# A nanobody against a C-lysozyme inhibitor

A tyrosine closes the chain of the C-lysozyme inhibitor from Alcaligenaceae, and the starting nanobody sets its CDR2 loop against it. Every structure and binding effect described here is computed, and none has been measured.

Target sequence: MNKAFQISILALSTLLTAPATAAEIDGKNITEAAGADNALAAEFQRIMKPITPDAPWVESFGVTTTPEIEAVGGKVYDVYRGCKPNDCPTEVYVLLYDRENNKFVSGAFIRSQFKDLTLTESAITWLGDTNTVRAGAIGKHLY

Starting nanobody: EVQLVESGGGVVQPGGSLRLSCVASRIPVALFRMAWYRQTPGNQRDWLATINILGNQYYADSVKGRFTVSRDNAKNTVYLQMNSLRPEDTALYYCRDEFSRYWGQGTLVTVSS

Predicted starting complex, target first:
């Protein structure tokens, strides 16, 4: 038998360190992900800081969904979306999370007004380092 | 509580068409992002299409040009029109609003000669 398989212990150790970190947030909404990853939780508080004074519900993540995936400019992001409890259509955040660097890079918070189920006004606050390409990707999830 | 009921699945030959329906209760579909997913055994659910509150439509590359998402606000229903069906489109199909924590039973589509 080839002794090269015994040397694989070093390669296996390398593989174990990388995949285990990525798997901790897979398939989790932001509330669950923040519970599993303190760095993600801290990053959320950082990027949402401009919003919190006027929309304190964001500190508890609101009503959240399973993250979607966006490929933007050759990089893949987790897209976390949350909304205001009991008033979900009117206040929504969308955030792009970079797993490799453990950062919320870009995002938006949108307030919307409706009359008889018709959208009449929206106000967007852009968050983090949001260039026009990432803003376009975020926009797909705002509405 | 919100309920979404998928229907319209069935058996069709390659190249055929089907229209799936998703009837919502307790939310107006006009105010929510609504999406279609599918799942084959042993795999995660794949996103296919989204219609947002402005009526803009977004598609996965695998279905773009063949599938069309739409909605009828008066019937509180979201549709997935599937054309040019292929054997790899065989799956259990689900609709979902942005706040669903649970997947329903879905509707089965089988594309087979």
């Amino acid at each position: 038998m080839n002794k090269a398989f015994q040397i694989s212990i070093l390669a296996l150790s390398t593989l174990l360190t990388a995949p285990a970190t990525a798997a901790e947030i897979d398939g989790k909404n932001i509330t669950e992900a923040a519970g599993a990853d303190n760095a993600l939780a801290a990053e959320f508080q950082r990027i949402m800081k401009p919003i919190t004074p006027d929309a304190p519900w964001v500190e508890s993540f609101g009503v959240t969904t399973t993250p979607e995936i966006e490929a933007v400019g050759g990089k893949v992001y987790d897209v976390y979306r949350g909304c205001k409890p009991n008033d979900c259509p009117t206040e929504v955040y969308v955030l792009l999370y970079d797993r490799e660097n453990n950062k919320f890079v870009s995002g938006a918070f949108i307030r919307s007004q409706f009359k008889d189920l018709t959208l009449t006004e929206s106000a967007i606050t852009w968050l983090g380092d949001t260039n026009t390409v990432r803003a376009g990707a975020i926009g797909k999830h705002l509405y | 509580e919100v309920q979404l009921v998928e229907s319209g699945g069935g058996v069709v030959q390659p190249g055929g068409s089907l229209r799936l329906s998703c009837v919502a209760s307790r939310i107006p579909v006009a105010l929510f992002r609504m999406a279609w997913y599918r799942q084959t055994p042993g795999n995660q659910r794949d996103w296919l299409a989204t219609i947002n509150i402005l009526g803009n439509q977004y598609y996965a590359d695998s279905v773009k040009g063949r599938f069309t998402v739409s909605r009828d606000n008066a019937k509180n229903t979201v549709y997935l029109q599937m054309n040019s069906l292929r054997p790899e489109d065989t799956a259990l199909y689900y609709c979902r609003d942005e706040f669903s924590r649970y997947w329903g039973q879905g509707t089965l589509v089988t594309v087979s000669s």

Residues are numbered sequentially along each chain, not by an antibody scheme. That tyrosine is target Tyr143. The binder's CDR1 lies across target Pro89, Phe114 and Leu117, while CDR3 reaches target Val63, Arg81, Cys83 and Cys88. All mutations are in the binder, each made on the best design so far.

## CDR1, from Pro89 to Arg81

Phe32→Val shrinks a CDR1 side chain that rests on target Pro89. Should the binder carry it, its predicted affinity falls sharply. No reliable bound arrangement emerges, and the mutation is dropped. Aromatic rings pair well with proline, and valine is probably too short to substitute.

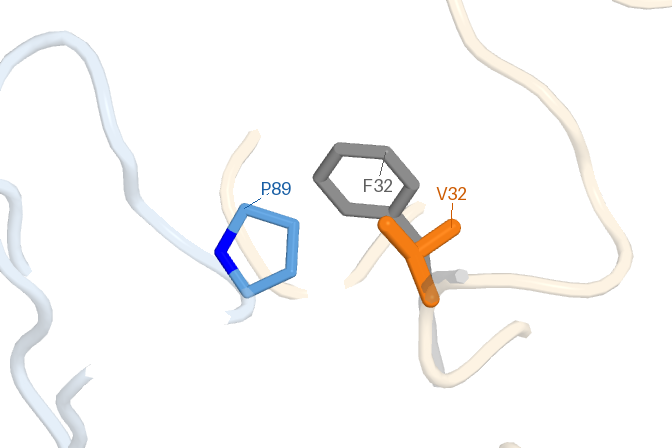
Phe32→Val overlaid on the earlier pose near target Pro89, with the old side chain gray, the new one orange and target residues blue. Throughout, dashed lines are the polar contacts of just the one model drawn; the text follows the consensus of the predictions, so the two can differ.

Arg33→Val replaces a residue that forms a salt bridge with target Glu68, leans on Tyr143 and presses against the similarly charged Arg81. This sequence is predicted to bind far more loosely, with no dependable pose, and is set aside. A branched, nonpolar side chain may be ill suited to this polar spot.

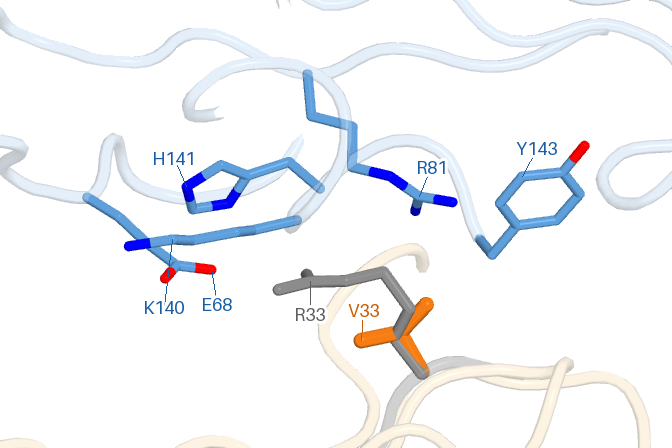
Arg33→Val overlaid on the earlier pose, with target Glu68, Arg81 and Tyr143.

The next candidate combines Arg33→Asn, at that same spot, with Leu31→Val, where leucine touches target Pro89, Phe114 and Leu117. The change badly hurts predicted binding, and the complex becomes uncertain. Valine may fail to span the hydrophobic patch, though either mutation could be responsible. Neither is kept.

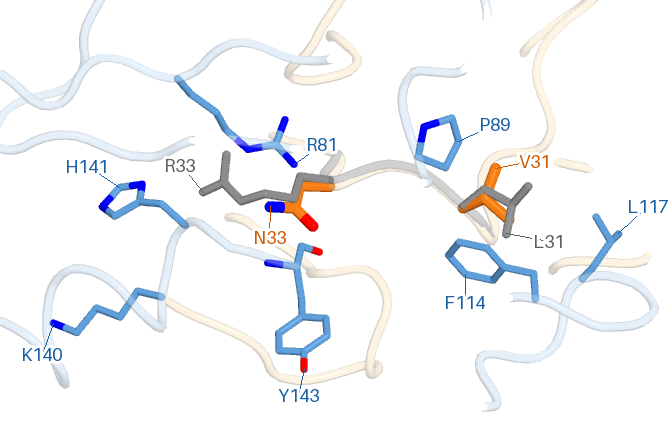
Leu31→Val and Arg33→Asn overlaid on the earlier pose, with target Arg81, Pro89, Phe114, Leu117 and Tyr143.

## The edges of the site and the CDR3 loop

Pro28→Tyr alters a CDR1 residue lying against target Leu117, and Arg96→Gln alters one at the base of CDR3 that only grazes Thr66. Against the starting design, the predicted advantage goes to the variant, and both mutations carry forward. Tyr28 still meets Leu117, while Gln96 makes no lasting target contact. The ring may cover the leucine more fully, but neither mutation is tested alone.

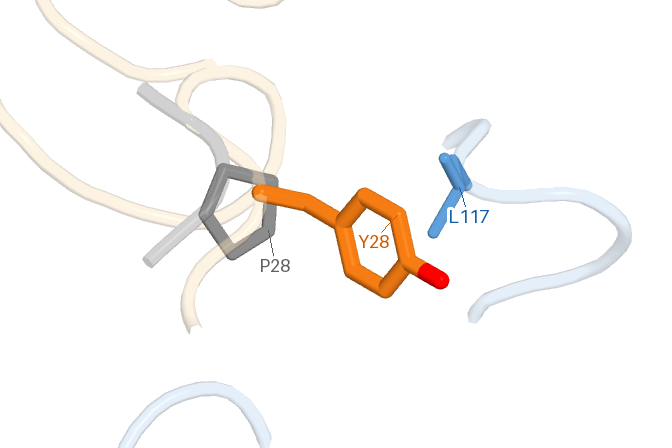
Pro28→Tyr beside target Leu117.

Glu98→Ser removes a CDR3 carboxylate that touches target Thr65 and forms a salt bridge with Arg81. With this mutation, predicted affinity holds about steady, so Glu98 stays. Ser98 hydrogen-bonds to Arg81, while binder Arg33 picks up target His141 and binder Phe99 loses Thr65. A neutral polar partner seems to serve Arg81 about as well as a charged one.

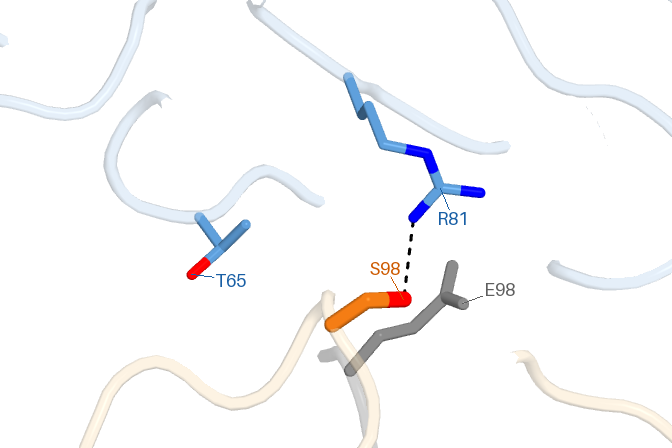
Glu98→Ser with target Thr65 and Arg81.

Leu54→Ile reshapes a CDR2 contact with target Tyr143, and Arg101→Tyr replaces a CDR3 residue that just brushes Asn29 and Thr64. This sequence is expected to bind about as tightly as the best design so far, and is not adopted. Ile54 keeps the Tyr143 contact, and Tyr101 hydrogen-bonds to the Thr64 backbone. At an exposed edge, such a bond may do little more than replace one to water.

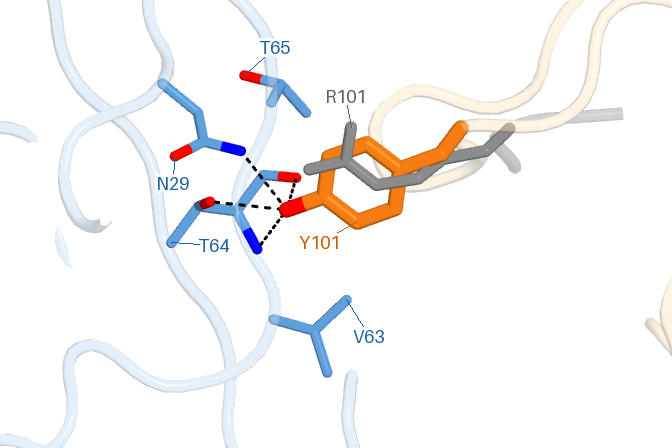
Arg101→Tyr with target Asn29, Val63, Thr64 and Thr65.

## The Pro89 patch and its surroundings

Phe32→Val returns, now in the design carrying Tyr28 and Gln96, where the phenylalanine touches both target Cys88 and Pro89. The change hurts predicted binding, and Phe32 remains. Val32 holds no consistent contact with the target, which supports the idea that it cannot reach.

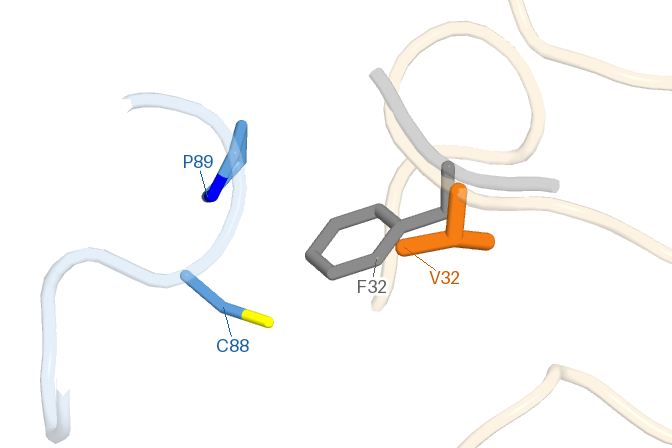
Phe32→Val with target Cys88 and Pro89.

Leu31→His puts a polar ring where leucine meets target Pro89, Phe114 and Leu117, while Leu54→Trp enlarges a contact with Tyr143. In predicted binding, the best design so far wins by a wide margin, and the candidate has no trustworthy pose. Histidine may be costly to bury among nonpolar groups, or tryptophan may crowd the tyrosine.

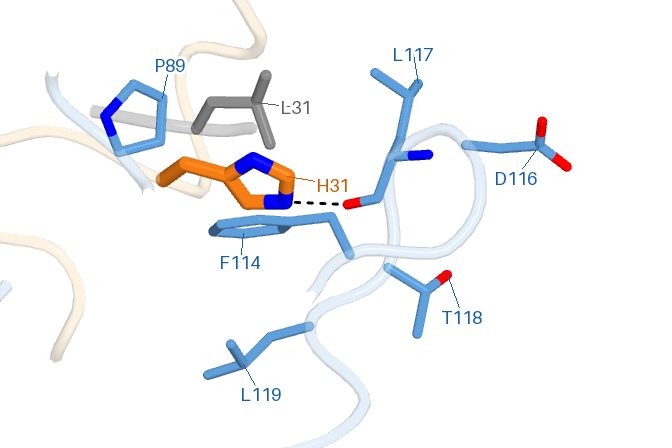
Leu31→His with target Pro89, Phe114, Leu117 and Leu119.

## Around Tyr143 and the Cys83 pocket

Asn52→Phe enlarges a CDR2 residue beside target Tyr143. With it comes Phe99→Ile, at the CDR3 ring that fills a pocket of target Val63, Thr64, Thr65, Gly82, Cys83 and Cys88. Should the binder carry both, its computed affinity drops steeply and its placement becomes unclear, so both are discarded. Isoleucine may underfill the pocket, although the bulk at position 52 could also be to blame.

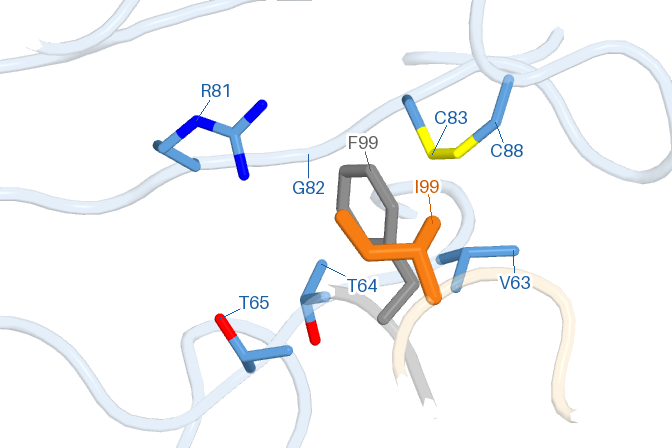
Phe99→Ile among target Val63, Thr65, Gly82, Cys83 and Cys88.

Arg33→Thr shortens a side chain that, in this design, pairs with target Glu68, sits near Arg81, touches Tyr143 and hydrogen-bonds to the Lys140 backbone. The sequence is predicted to bind much more weakly, without a credible pose, and is rejected. Threonine branches next to the backbone as valine does, so their shared shape may matter more than polarity.

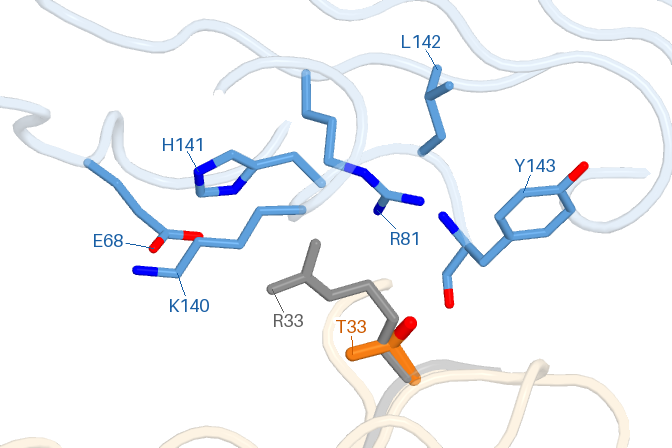
Arg33→Thr overlaid on the earlier pose, with target Glu68, Arg81, Lys140 and Tyr143.

Phe32→Trp enlarges the ring on target Cys88 and Pro89. Its companion, Ile53→Tyr, changes a CDR2 residue that lies against Phe114 and Tyr143 and shares a backbone-to-backbone hydrogen bond with the latter. The pair is very damaging to predicted binding, gives no settled complex and goes no further. Either larger ring could push the loops off the target.

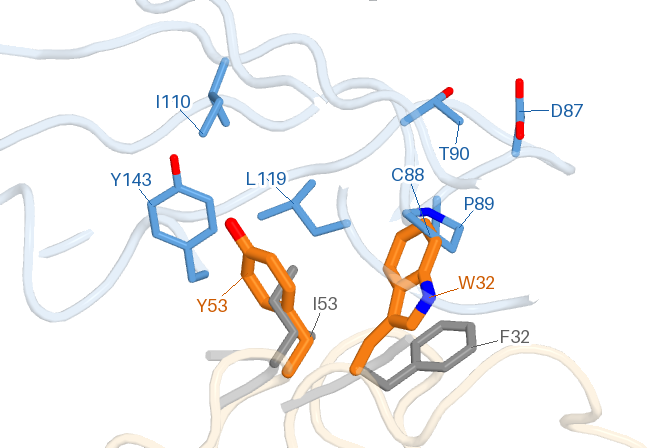
Phe32→Trp and Ile53→Tyr overlaid on the earlier pose, with target Cys88, Pro89, Leu119 and Tyr143.

Arg33→His swaps the partner of target Glu68 for a shorter ring, and Phe99→Tyr adds a hydroxyl to the residue in the Cys83 pocket. The predicted advantage lies heavily with the best design so far, and the candidate cannot be placed reliably. The hydroxyl may be buried without a partner, or histidine may fit poorly near Arg81.

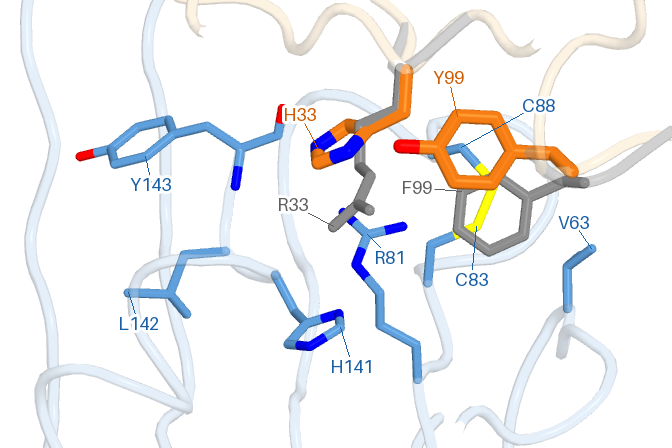
Arg33→His and Phe99→Tyr overlaid on the earlier pose, with target Val63, Arg81, Cys83, Cys88 and Tyr143.

Phe99→Trp alone puts a larger ring system where phenylalanine contacts target Val63, Thr64, Thr65, Gly82, Cys83 and Cys88. With it, predicted affinity rises, and Trp99 carries forward. The indole gives up Thr64 but reaches Arg81 and Val92, while binder Arg33 loses its bond to the Lys140 backbone. The broader ring probably fills the pocket more completely.

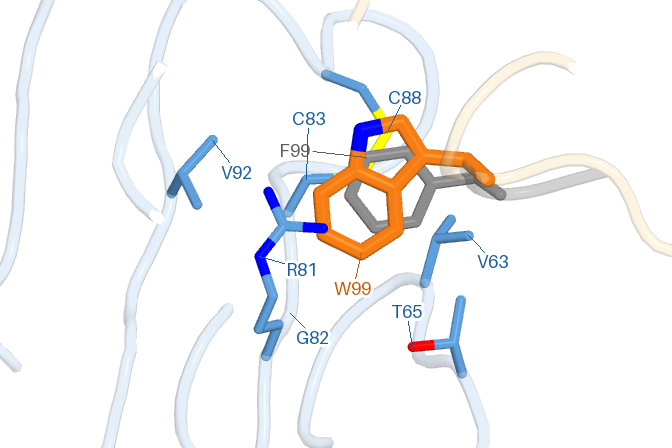
Phe99→Trp among target Val63, Thr65, Arg81, Gly82, Cys83, Cys88 and Val92.

## Across the three loops

Ala30→Pro stiffens CDR1 at a residue that scarcely reaches target Leu117, and Leu54→Gly removes a CDR2 side chain from Tyr143. This sequence is predicted to bind far less tightly, yields no convincing pose and is left behind. Proline may distort one loop, or glycine may loosen the other and uncover the tyrosine.

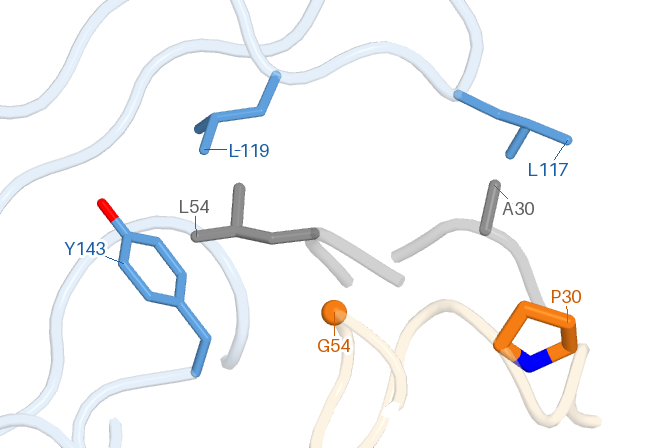
Ala30→Pro and Leu54→Gly with target Leu117, Leu119 and Tyr143.

Trp99→Glu puts a carboxylate where the indole touches target Val63, Thr65, Arg81, Gly82, Cys83, Cys88 and Val92. The change severely hurts predicted binding, leaving no well-defined complex, so Trp99 stays. Even with Arg81 nearby, glutamate probably pays heavily to enter a largely nonpolar pocket that it cannot fill.

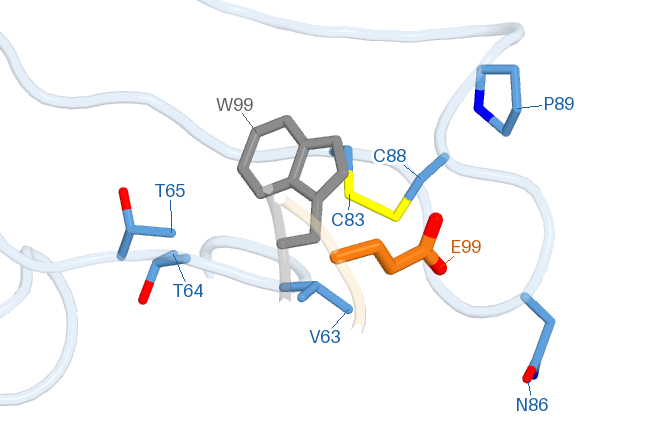
Trp99→Glu overlaid on the earlier pose, with target Val63, Thr65, Cys83 and Cys88.

Phe32→Tyr adds a hydroxyl to the ring on target Pro89. Alongside it, Arg33→Ser trims the residue that pairs with Glu68, sits close to Arg81 and touches His141 and Tyr143. Against the best design so far, the predicted advantage goes to the variant, and both are kept. Tyr32 stays on Pro89, while Ser33 only skims Tyr143, so the Glu68 salt bridge is dispensable here. Small, unbranched serine may relieve repulsion from Arg81 without the awkward shape of valine or threonine. However, Tyr32 arrives with it and Trp99 is now present, so the contacts do not settle the cause.

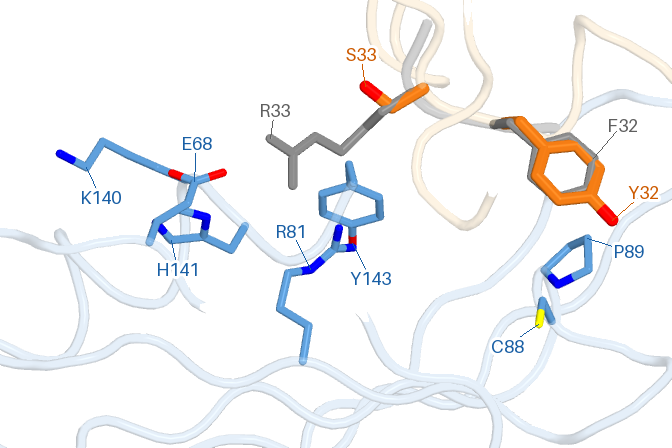
Phe32→Tyr and Arg33→Ser with target Glu68, Arg81, Pro89, His141 and Tyr143.

## What this target wants

The best design overall carries Pro28→Tyr, Phe32→Tyr, Arg33→Ser, Arg96→Gln and Phe99→Trp. It is predicted to bind far better than the starting nanobody, with moderate confidence in the modelled interface.

Final nanobody: EVQLVESGGGVVQPGGSLRLSCVASRIYVALYSMAWYRQTPGNQRDWLATINILGNQYYADSVKGRFTVSRDNAKNTVYLQMNSLRPEDTALYYCQDEWSRYWGQGTLVTVSS

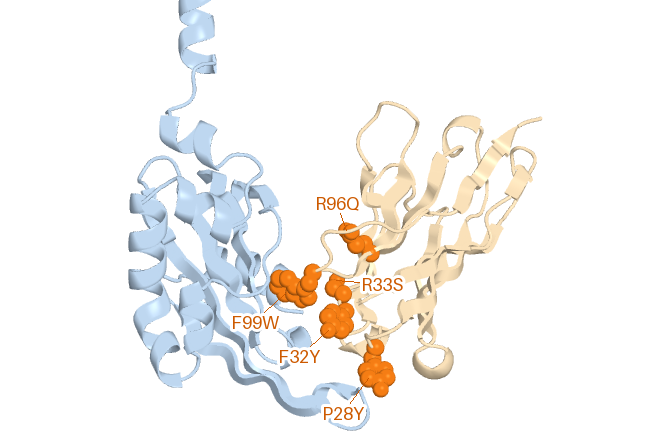
The whole final complex, with the target pale blue, the binder pale orange and side chains that differ from the start as orange spheres.

The predictions favor a large aromatic residue at binder position 99, with tryptophan the best tried, in the pocket around target Val63, Cys83, Cys88 and Val92. In CDR1, they favor phenylalanine or tyrosine at 32 against target Pro89. The best design also has Tyr28 on target Leu117 and Leu31 spanning Pro89, Phe114 and Leu117.

In CDR2, binder Asn52, Ile53 and Leu54 surround target Tyr143, with Ile53 supplying a backbone hydrogen bond. Isoleucine appears tolerated at 54, but candidates with aromatics in these positions, or glycine at 54, fare poorly, always alongside a second mutation.

Charge pairing seems less important than fit. Glutamate and serine at binder position 98 serve target Arg81 about equally, and serine can replace Arg33, at least with Tyr32 and Trp99 present. The clearest things to avoid, according to the predictions, are valine at 32, valine or threonine at 33, and glutamate at 99.